# Editing a Minibinder Against Shikimate Kinase

The target is shikimate kinase from Myxococcia.

Target sequence: MKIVLIGFMGSGKSTIGAQLAEQLGYTFVDLDSLLLQQNPSFGDIAEIFTKHGEDHFRALERACVRSQREAQQTVISTGGGSIIQPENIEQLRAHGGLLIYLDTSFAIIQQRIGTETSTRPLFMDVDKAKTLYNTRRQLYEDAADITIQTDTSTPQEVCRHILSQLKALT

Starting minibinder: MSKKNFTKEELEEMEEIRKLFEKVMKRFGPEAQRRFDEVFDDSNNAEEFEENFEKFRRWLKREYPWFFR

Here is the predicted structure of the unmutated complex.
């Protein structure tokens, strides 16, 4: 199967995704890391935004997502904004991609991202950050095949819950 | 009609399965939805439910191998 974790930044997608892949014997792919590997002239995502802007980043993101269309026995951790574009949802769903939304409350997201000060400008203005969170939450819920509540759970507990849901499906 | 015999705990587990499949079933055709609903409607106890649900999952994997690959 292809398992795709979606959710807001700070929801634990990469940590939970890596553990899930290990438990399944699957490949783990972090799309932001893969994007940088495919574009080695950039040191990080922020450099792409600063030098070339968001539209260029979104084009690189679309190409990166497309490269995973036919992935199998793979857990994919997505960037928080990747599901804004319907093309990305279509590519992630292709060939039996199962979309799992890691639903983390705004308070927990804010706490986790707040410890990374100044590197996350979207959370510098609390009102704007909450508006973005609420807008994207609806997009994640609409795209997801499965929603997992994460607020009161460790990454290991979330991973066990996902495995239990996958077992019920198969 | 056969008398249905489920404990409260068994009914709660069945409802969790129904909720789990609610959105996923939209990935499949209307016959899949009909067969899924029949697992609940046609089962009279937990043993029958488990048996019918396993038959449904085997059918689903045969009809939609691209999803379960």

Every structure and every outcome here is computed, not measured, so experiments could show binding effects that differ from these model predictions.

## 1. E22S

What happens when a charged side chain on the binder's first helix becomes a small polar one? Glu22 has no steady contact with the target in the starting design, which is the first current lead. The swap to Ser removes a negative charge and shortens the side chain.

Result: Predicted binding is weaker, and the starting design stays the current lead. The model finds no placement for this candidate that it trusts, so any new contacts are unknown. With no direct contact at Glu22 to lose, the interface doesn't explain the drop.

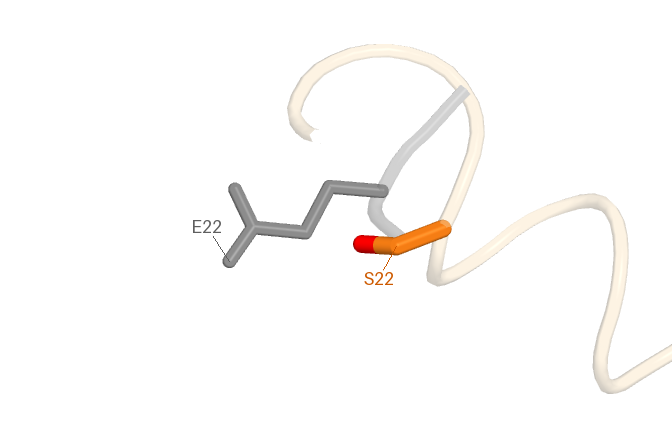
Close-up of E22S, with the old side chain in gray and the new one in orange; no target residue (blue) is near enough to be drawn. In every panel, a dashed line is a polar contact in that particular model; the text follows the consensus of the predictions, so the two can differ.

## 2. L20P + R27M

How does the first helix respond to two swaps on its target-facing side? Leu20 packs against the target's Ile146, Gln165 and Leu169. Arg27 forms a salt bridge with the target's Asp145 and hydrogen-bonds to the backbone of Arg93 and Gly97, while lying close to the like charge of Arg93. Pro replaces the first and Met the second.

Result: The pair is predicted to weaken binding, so the current lead is unchanged. Its pose is too uncertain to read contacts from. Met has no charge to pair with Asp145, and Pro fits poorly within a helix. Either could contribute, and this candidate can't separate them.

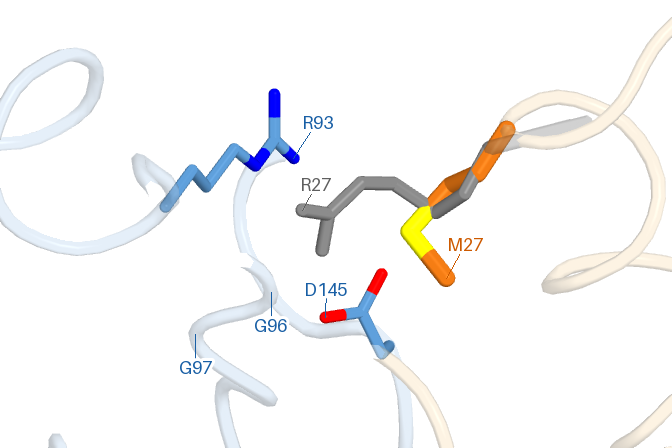
Close-up of R27M, laid onto the earlier design's pose, near the target's Arg93, Gly96, Gly97 and Asp145.

## 3. R57M + F67T

Can the third helix and the tail take a change together? Arg57, on helix 3, hydrogen-bonds through its side chain to the backbone of the target's Lys167 and Ala168. Phe67, in the loop at the binder's end, packs on the target's Gly96. The candidate puts Met at 57 and Thr at 67.

Result: This is a predicted loss, and the current lead holds. No dependable arrangement emerges for the new side chains. One likely factor is that Met can't replace the hydrogen bonds of Arg57. Thr is also smaller than Phe and not aromatic, so the blame can't be assigned to one swap.

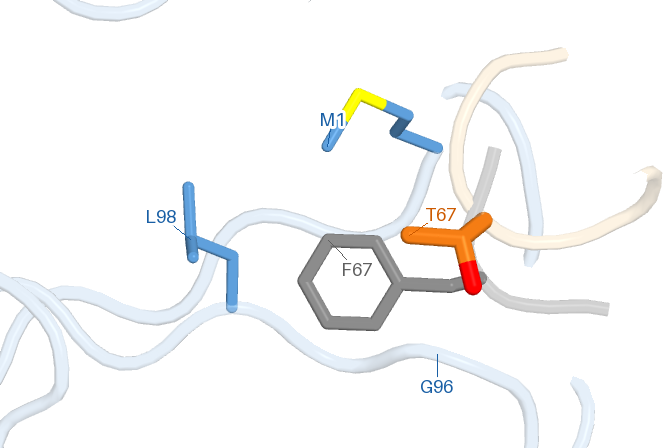
Close-up of F67T, laid onto the earlier design's pose, near the target's Met1, Gly96 and Leu98.

## 4. R27L

What does position 27 do with a nonpolar side chain and no other change? In the current lead, Arg27 is bonded to Asp145 and to the backbone of Arg93 and Gly97. Leu is uncharged and shorter.

Result: Predicted affinity is lower, and the current lead remains in place. The candidate's position on the target is unclear. The likely reason is the missing positive charge, since Leu can neither form a salt bridge with Asp145 nor hydrogen-bond through its side chain.

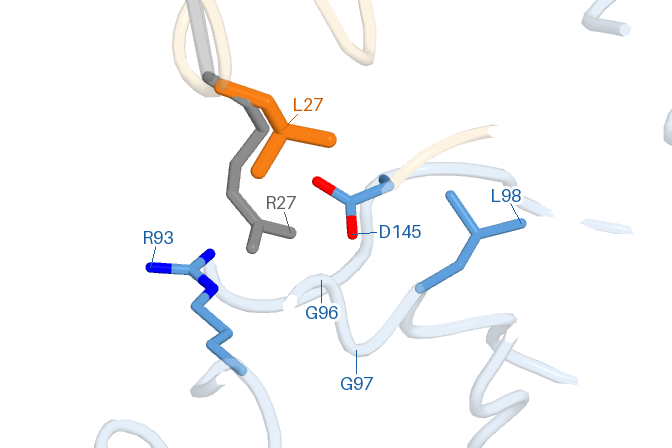
Close-up of R27L, laid onto the earlier design's pose, near the target's Arg93, Gly96, Gly97, Leu98 and Asp145.

## 5. F21I

Is one bulky nonpolar side chain as good as another at position 21? Phe21, on the first helix, packs against the target's Ala168 and Leu169. Ile is also nonpolar, but it is smaller and has no aromatic ring.

Result: The swap is predicted to diminish binding, so Phe21 stays. The model doesn't commit to a pose. Since both residues are greasy, the loss probably reflects size or shape rather than polarity.

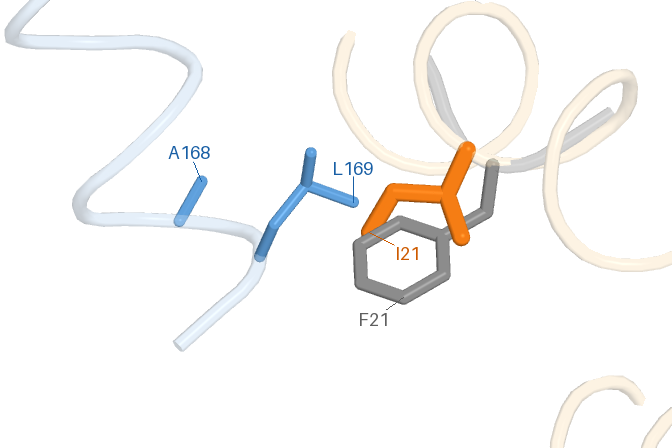
Close-up of F21I, laid onto the earlier design's pose, near the target's Ala168 and Leu169.

## 6. P65A

Does a loop residue that doesn't touch the target affect binding? Pro65 lies just before the tail residues that meet the target, and has no steady contact of its own. Ala is smaller and leaves the backbone freer.

Result: Binding is predicted to be weaker, and the current lead is kept. The candidate has no reliable pose, and the contacts don't account for the change. An effect on the shape of the neighboring tail is possible, but it isn't shown.

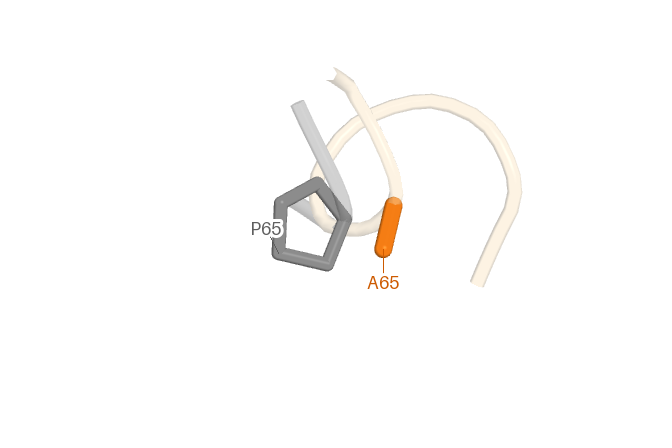
Close-up of P65A, where no target residue is near enough to be drawn.

## 7. L20P + R27K

What if position 27 keeps its positive charge while position 20 changes? Leu20 still packs on Ile146, Gln165 and Leu169, and Arg27 still pairs with Asp145. Here Pro goes in at 20 and Lys at 27.

Result: The model returns another predicted loss, and the current lead stands. Where the new side chains settle is uncertain. Lys preserves the charge, so charge at 27 isn't enough to rescue this pair. Pro20 may be the larger problem, but Lys27 is never tested apart from it.

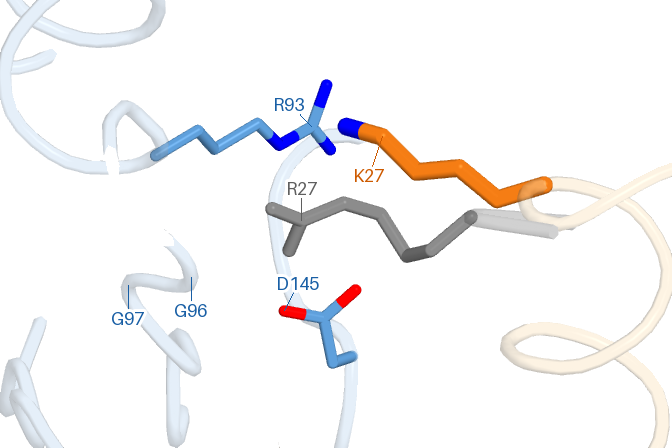
Close-up of R27K, laid onto the earlier design's pose, near the target's Arg93, Gly96, Gly97 and Asp145.

## 8. V24P + R57E

How do a helix swap and a charge reversal work together? Val24, on the first helix, packs against the target's Asp145 and Leu169. Arg57 hydrogen-bonds to the backbone of Lys167 and Ala168. The candidate carries Pro at 24 and Glu at 57.

Result: Predicted binding falls, and neither swap is carried forward. The interface can't be modelled with confidence. Pro may disturb the helix, and Glu reverses the charge at 57, but the two effects are tangled together.

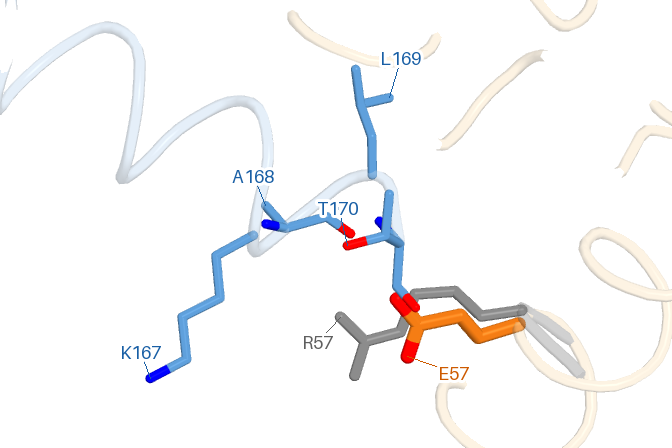
Close-up of R57E, laid onto the earlier design's pose, near the target's Lys167, Ala168, Leu169 and Thr170.

## 9. E10D + E16S

Do two helix positions away from the target matter? Glu10 and Glu16 both sit on the first helix without steady target contacts. Asp keeps the negative charge at 10 on a shorter side chain, while Ser removes it at 16.

Result: The pair is predicted to strengthen binding and becomes the current lead. Asp10 and Ser16 still don't touch the target. Elsewhere, Leu20 now also packs on Ala168, and Arg27 packs on Asp145 as well as bridging to it. Why distant swaps would bring this about isn't clear from the contacts, nor is which of the two matters.

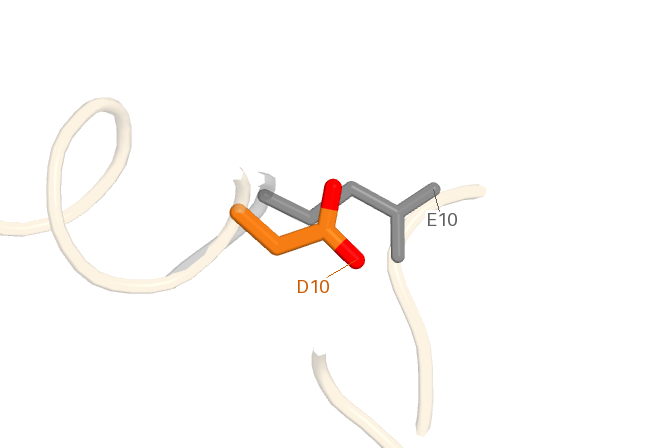
Close-up of E10D, where no target residue is near enough to be drawn.

## 10. R27D + F53L

What does a negative charge do at position 27, alongside a change on helix 3? Arg27 bridges to Asp145 and hydrogen-bonds to the backbone of Arg93 and Gly97. Phe53 makes only a marginal contact with the target's Ala168. Asp and Leu replace them.

Result: The predicted loss is large, and the current lead doesn't change. No trustworthy pose comes back. Asp27 would place a negative charge near the target's own Asp145, a likely source of repulsion. Leu53 came along too, so its share is unknown.

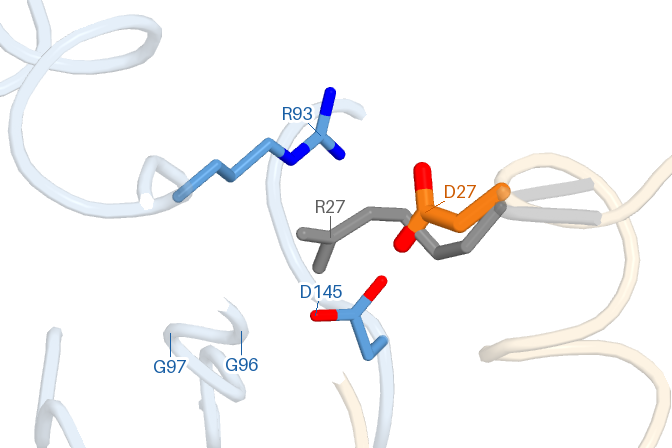
Close-up of R27D, laid onto the earlier design's pose, near the target's Arg93, Gly96, Gly97 and Asp145.

## 11. K23V

What is the role of the Lys at position 23? Its side chain hydrogen-bonds to the backbone of the target's Glu141 and packs against Asp145. Val is nonpolar, shorter and uncharged.

Result: Predicted affinity is much lower, and Lys23 is retained. The model can't place this candidate confidently. Val can't make the side-chain hydrogen bond and brings no positive charge to the acidic Asp145, which probably explains the drop.

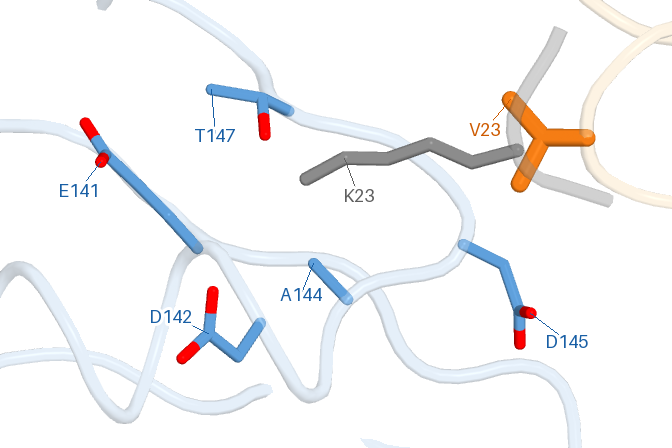
Close-up of K23V near the target's Glu141, Asp142, Ala144, Asp145 and Thr147.

## 12. M25L

Does swapping one nonpolar residue for another count when neither faces the target? Met25 is on the first helix, with no steady target contact. Leu is similar in size but branched.

Result: The swap is predicted to boost binding, and M25L joins the current lead. Leu25 makes no steady target contact either, so the interface gives no direct reason. Better packing inside the binder is one possibility, though the contacts don't test it.

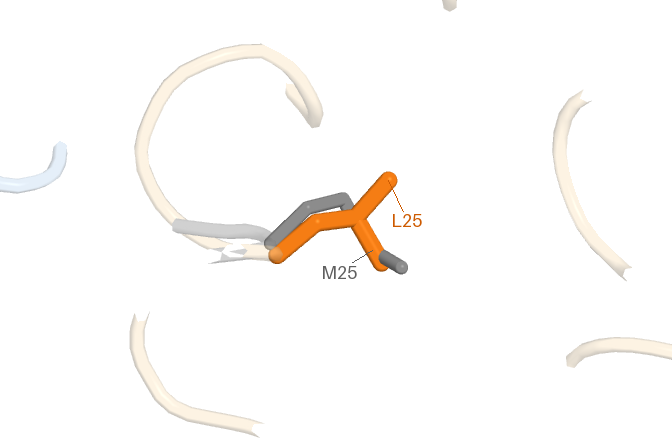
Close-up of M25L, where no target residue is near enough to be drawn.

## 13. R27E + R69L

What if both a helix Arg and the tail's last Arg are replaced? Arg27 keeps its salt bridge with Asp145 and its hydrogen bonds to the backbone of Arg93 and Gly97. Arg69 pairs backbone to backbone with the target's Met1, and its side chain packs on Gln72. Glu goes in at 27 and Leu at 69.

Result: Binding is predicted to be far weaker, so the current lead survives. The pose is unresolved. Glu27 reverses the charge beside Asp145, which plausibly hurts, but the contribution of Leu69 can't be separated.

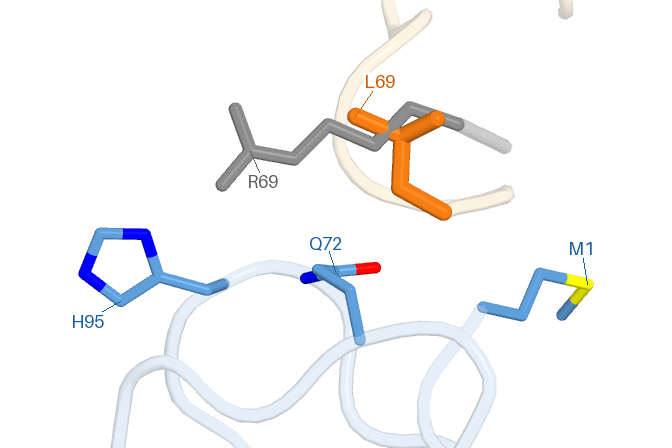
Close-up of R69L, laid onto the earlier design's pose, near the target's Met1, Gln72 and His95.

## 14. V24A + F68I + R69K

How do three conservative-looking swaps behave as a group? Val24 packs on Asp145 and Leu169, Phe68 packs on Thr170, and Arg69 reaches Met1 and Gln72. Ala, Ile and Lys take their places.

Result: A large predicted loss follows, and all three swaps are dropped. The contacts of the new residues can't be read reliably. Ala and Ile are both smaller than what they replace, so reduced packing is a fair guess, but no single swap can be held responsible.

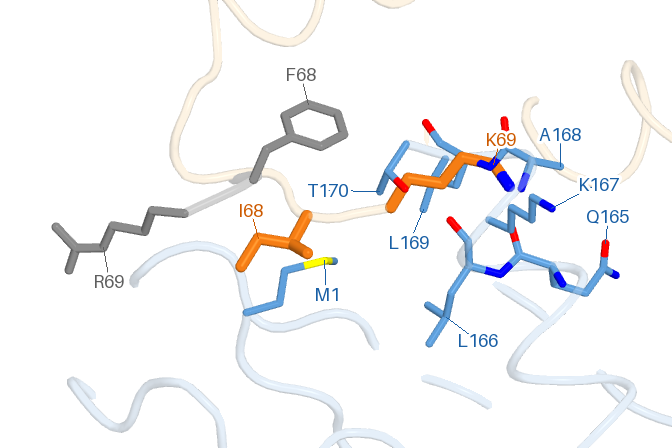
Close-up of R69K and F68I, laid onto the earlier design's pose, near the target's Met1, Gln165, Leu166, Lys167, Ala168, Leu169 and Thr170.

## 15. F67P

What does Phe67 contribute, tested by itself? It sits in the tail loop and packs on the target's Gly96. Pro is smaller, rigid and not aromatic.

Result: The swap is predicted to weaken binding greatly, and Phe67 stays in the current lead. No firm pose is found. Losing the broad aromatic side chain is the likeliest cause, though Pro may also change the path of the loop.

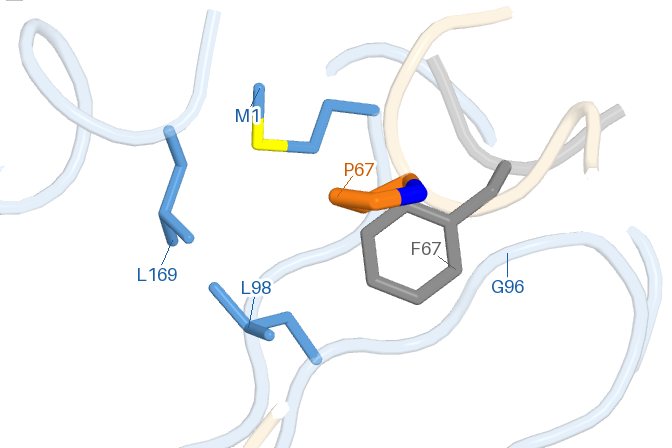
Close-up of F67P near the target's Met1, Gly96, Leu98 and Leu169.

## 16. R27L

Does Leu at position 27 fare differently in the updated design? The swap is the same as in trial 4, but the current lead now carries E10D, E16S and M25L, and its Arg27 also packs on Asp145.

Result: Predicted binding is again weaker, this time by a large margin, and Arg27 remains. The model still has no confident placement for Leu27. The earlier inference holds: an uncharged side chain can't replace the salt bridge to Asp145.

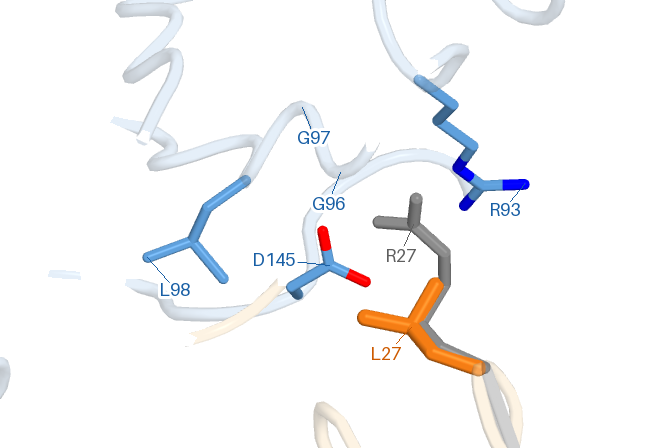
Close-up of R27L, laid onto the earlier design's pose, near the target's Arg93, Gly96, Gly97, Leu98 and Asp145.

## 17. K3L + V24L + F53Y

What do three swaps spread along the binder do together? Lys3, in the opening loop, has no steady target contact. Val24 packs on Asp145 and Leu169, and Phe53 is only marginally in contact with Ala168. Leu replaces the first two, and Tyr the third.

Result: The trio brings a predicted gain and becomes the current lead. Leu24 keeps the contacts of Val24, and Tyr53 hydrogen-bonds through its side chain to the backbone of Ala168. Phe68 moves its packing from Thr170 to Leu169. There are costs: Lys23 loses a hydrogen bond to the backbone of Ala144, and Arg57 loses one to Lys167. The new polar group on Tyr53 is a plausible help, but the swaps aren't tested apart.

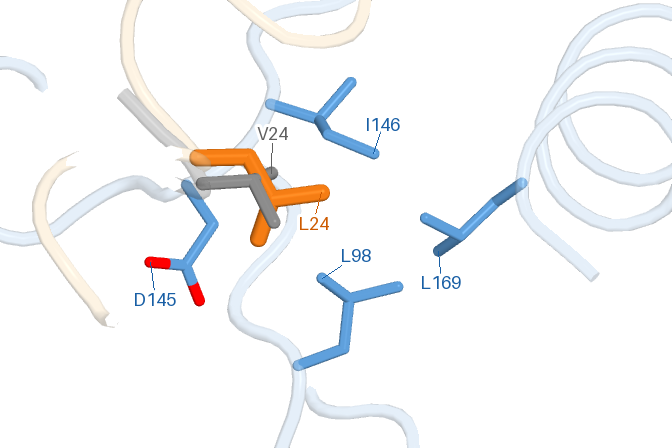
Close-up of V24L near the target's Leu98, Asp145, Ile146 and Leu169.

## The final design

The best design overall is the one from trial 17, carrying K3L, E10D, E16S, V24L, M25L and F53Y. Its predicted binding is far stronger than that of the starting design, and its modelled interface is confident.

Final minibinder: MSLKNFTKEDLEEMESIRKLFEKLLKRFGPEAQRRFDEVFDDSNNAEEFEENYEKFRRWLKREYPWFFR

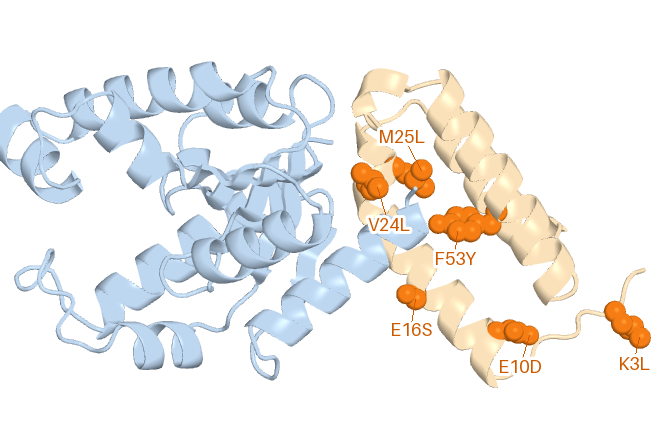
The whole final complex, with the target in pale blue, the binder in pale orange and the side chains that differ from the start as orange spheres.

## What this target wants from a binder

The predictions favor a positively charged first helix beside the target's Asp145. Arg27 is the clearest case: Leu fails there twice on its own, and Met, Lys, Asp and Glu all lose in combinations. Lys23 matters too, as its one replacement, Val, brings a large predicted loss. Avoid nonpolar residues at both positions, and be wary of negative charge at 27.

Next to those charges, the helix needs nonpolar side chains against Ile146, Ala168 and Leu169. Phe21 is favored over Ile. Leu20 serves well, and Pro loses there both times, though always alongside a change at 27. At 24, Leu appears in a winning trio, while Ala and Pro appear only in losing groups.

On the third helix, side chains that can hydrogen-bond to the backbone near Ala168 look useful. Arg57 does this throughout, and Tyr53 does it in the final design. Met and Glu at 57 both lose, but never alone. Lys61, which contacts Thr170, is never varied.

In the tail, the predictions favor keeping Phe67 as a large aromatic against Met1, Gly96 and Leu98. Pro fails there alone, and Thr fails in a pair. Phe68 and Arg69 are best left in place, with less certainty, since their swaps were only tried in groups.

Finally, residues that never touch the target can still shift the prediction. E22S and P65A lower it, M25L raises it, and E10D + E16S raise it together. The contacts don't explain these effects, so such positions are worth testing rather than assuming they are neutral.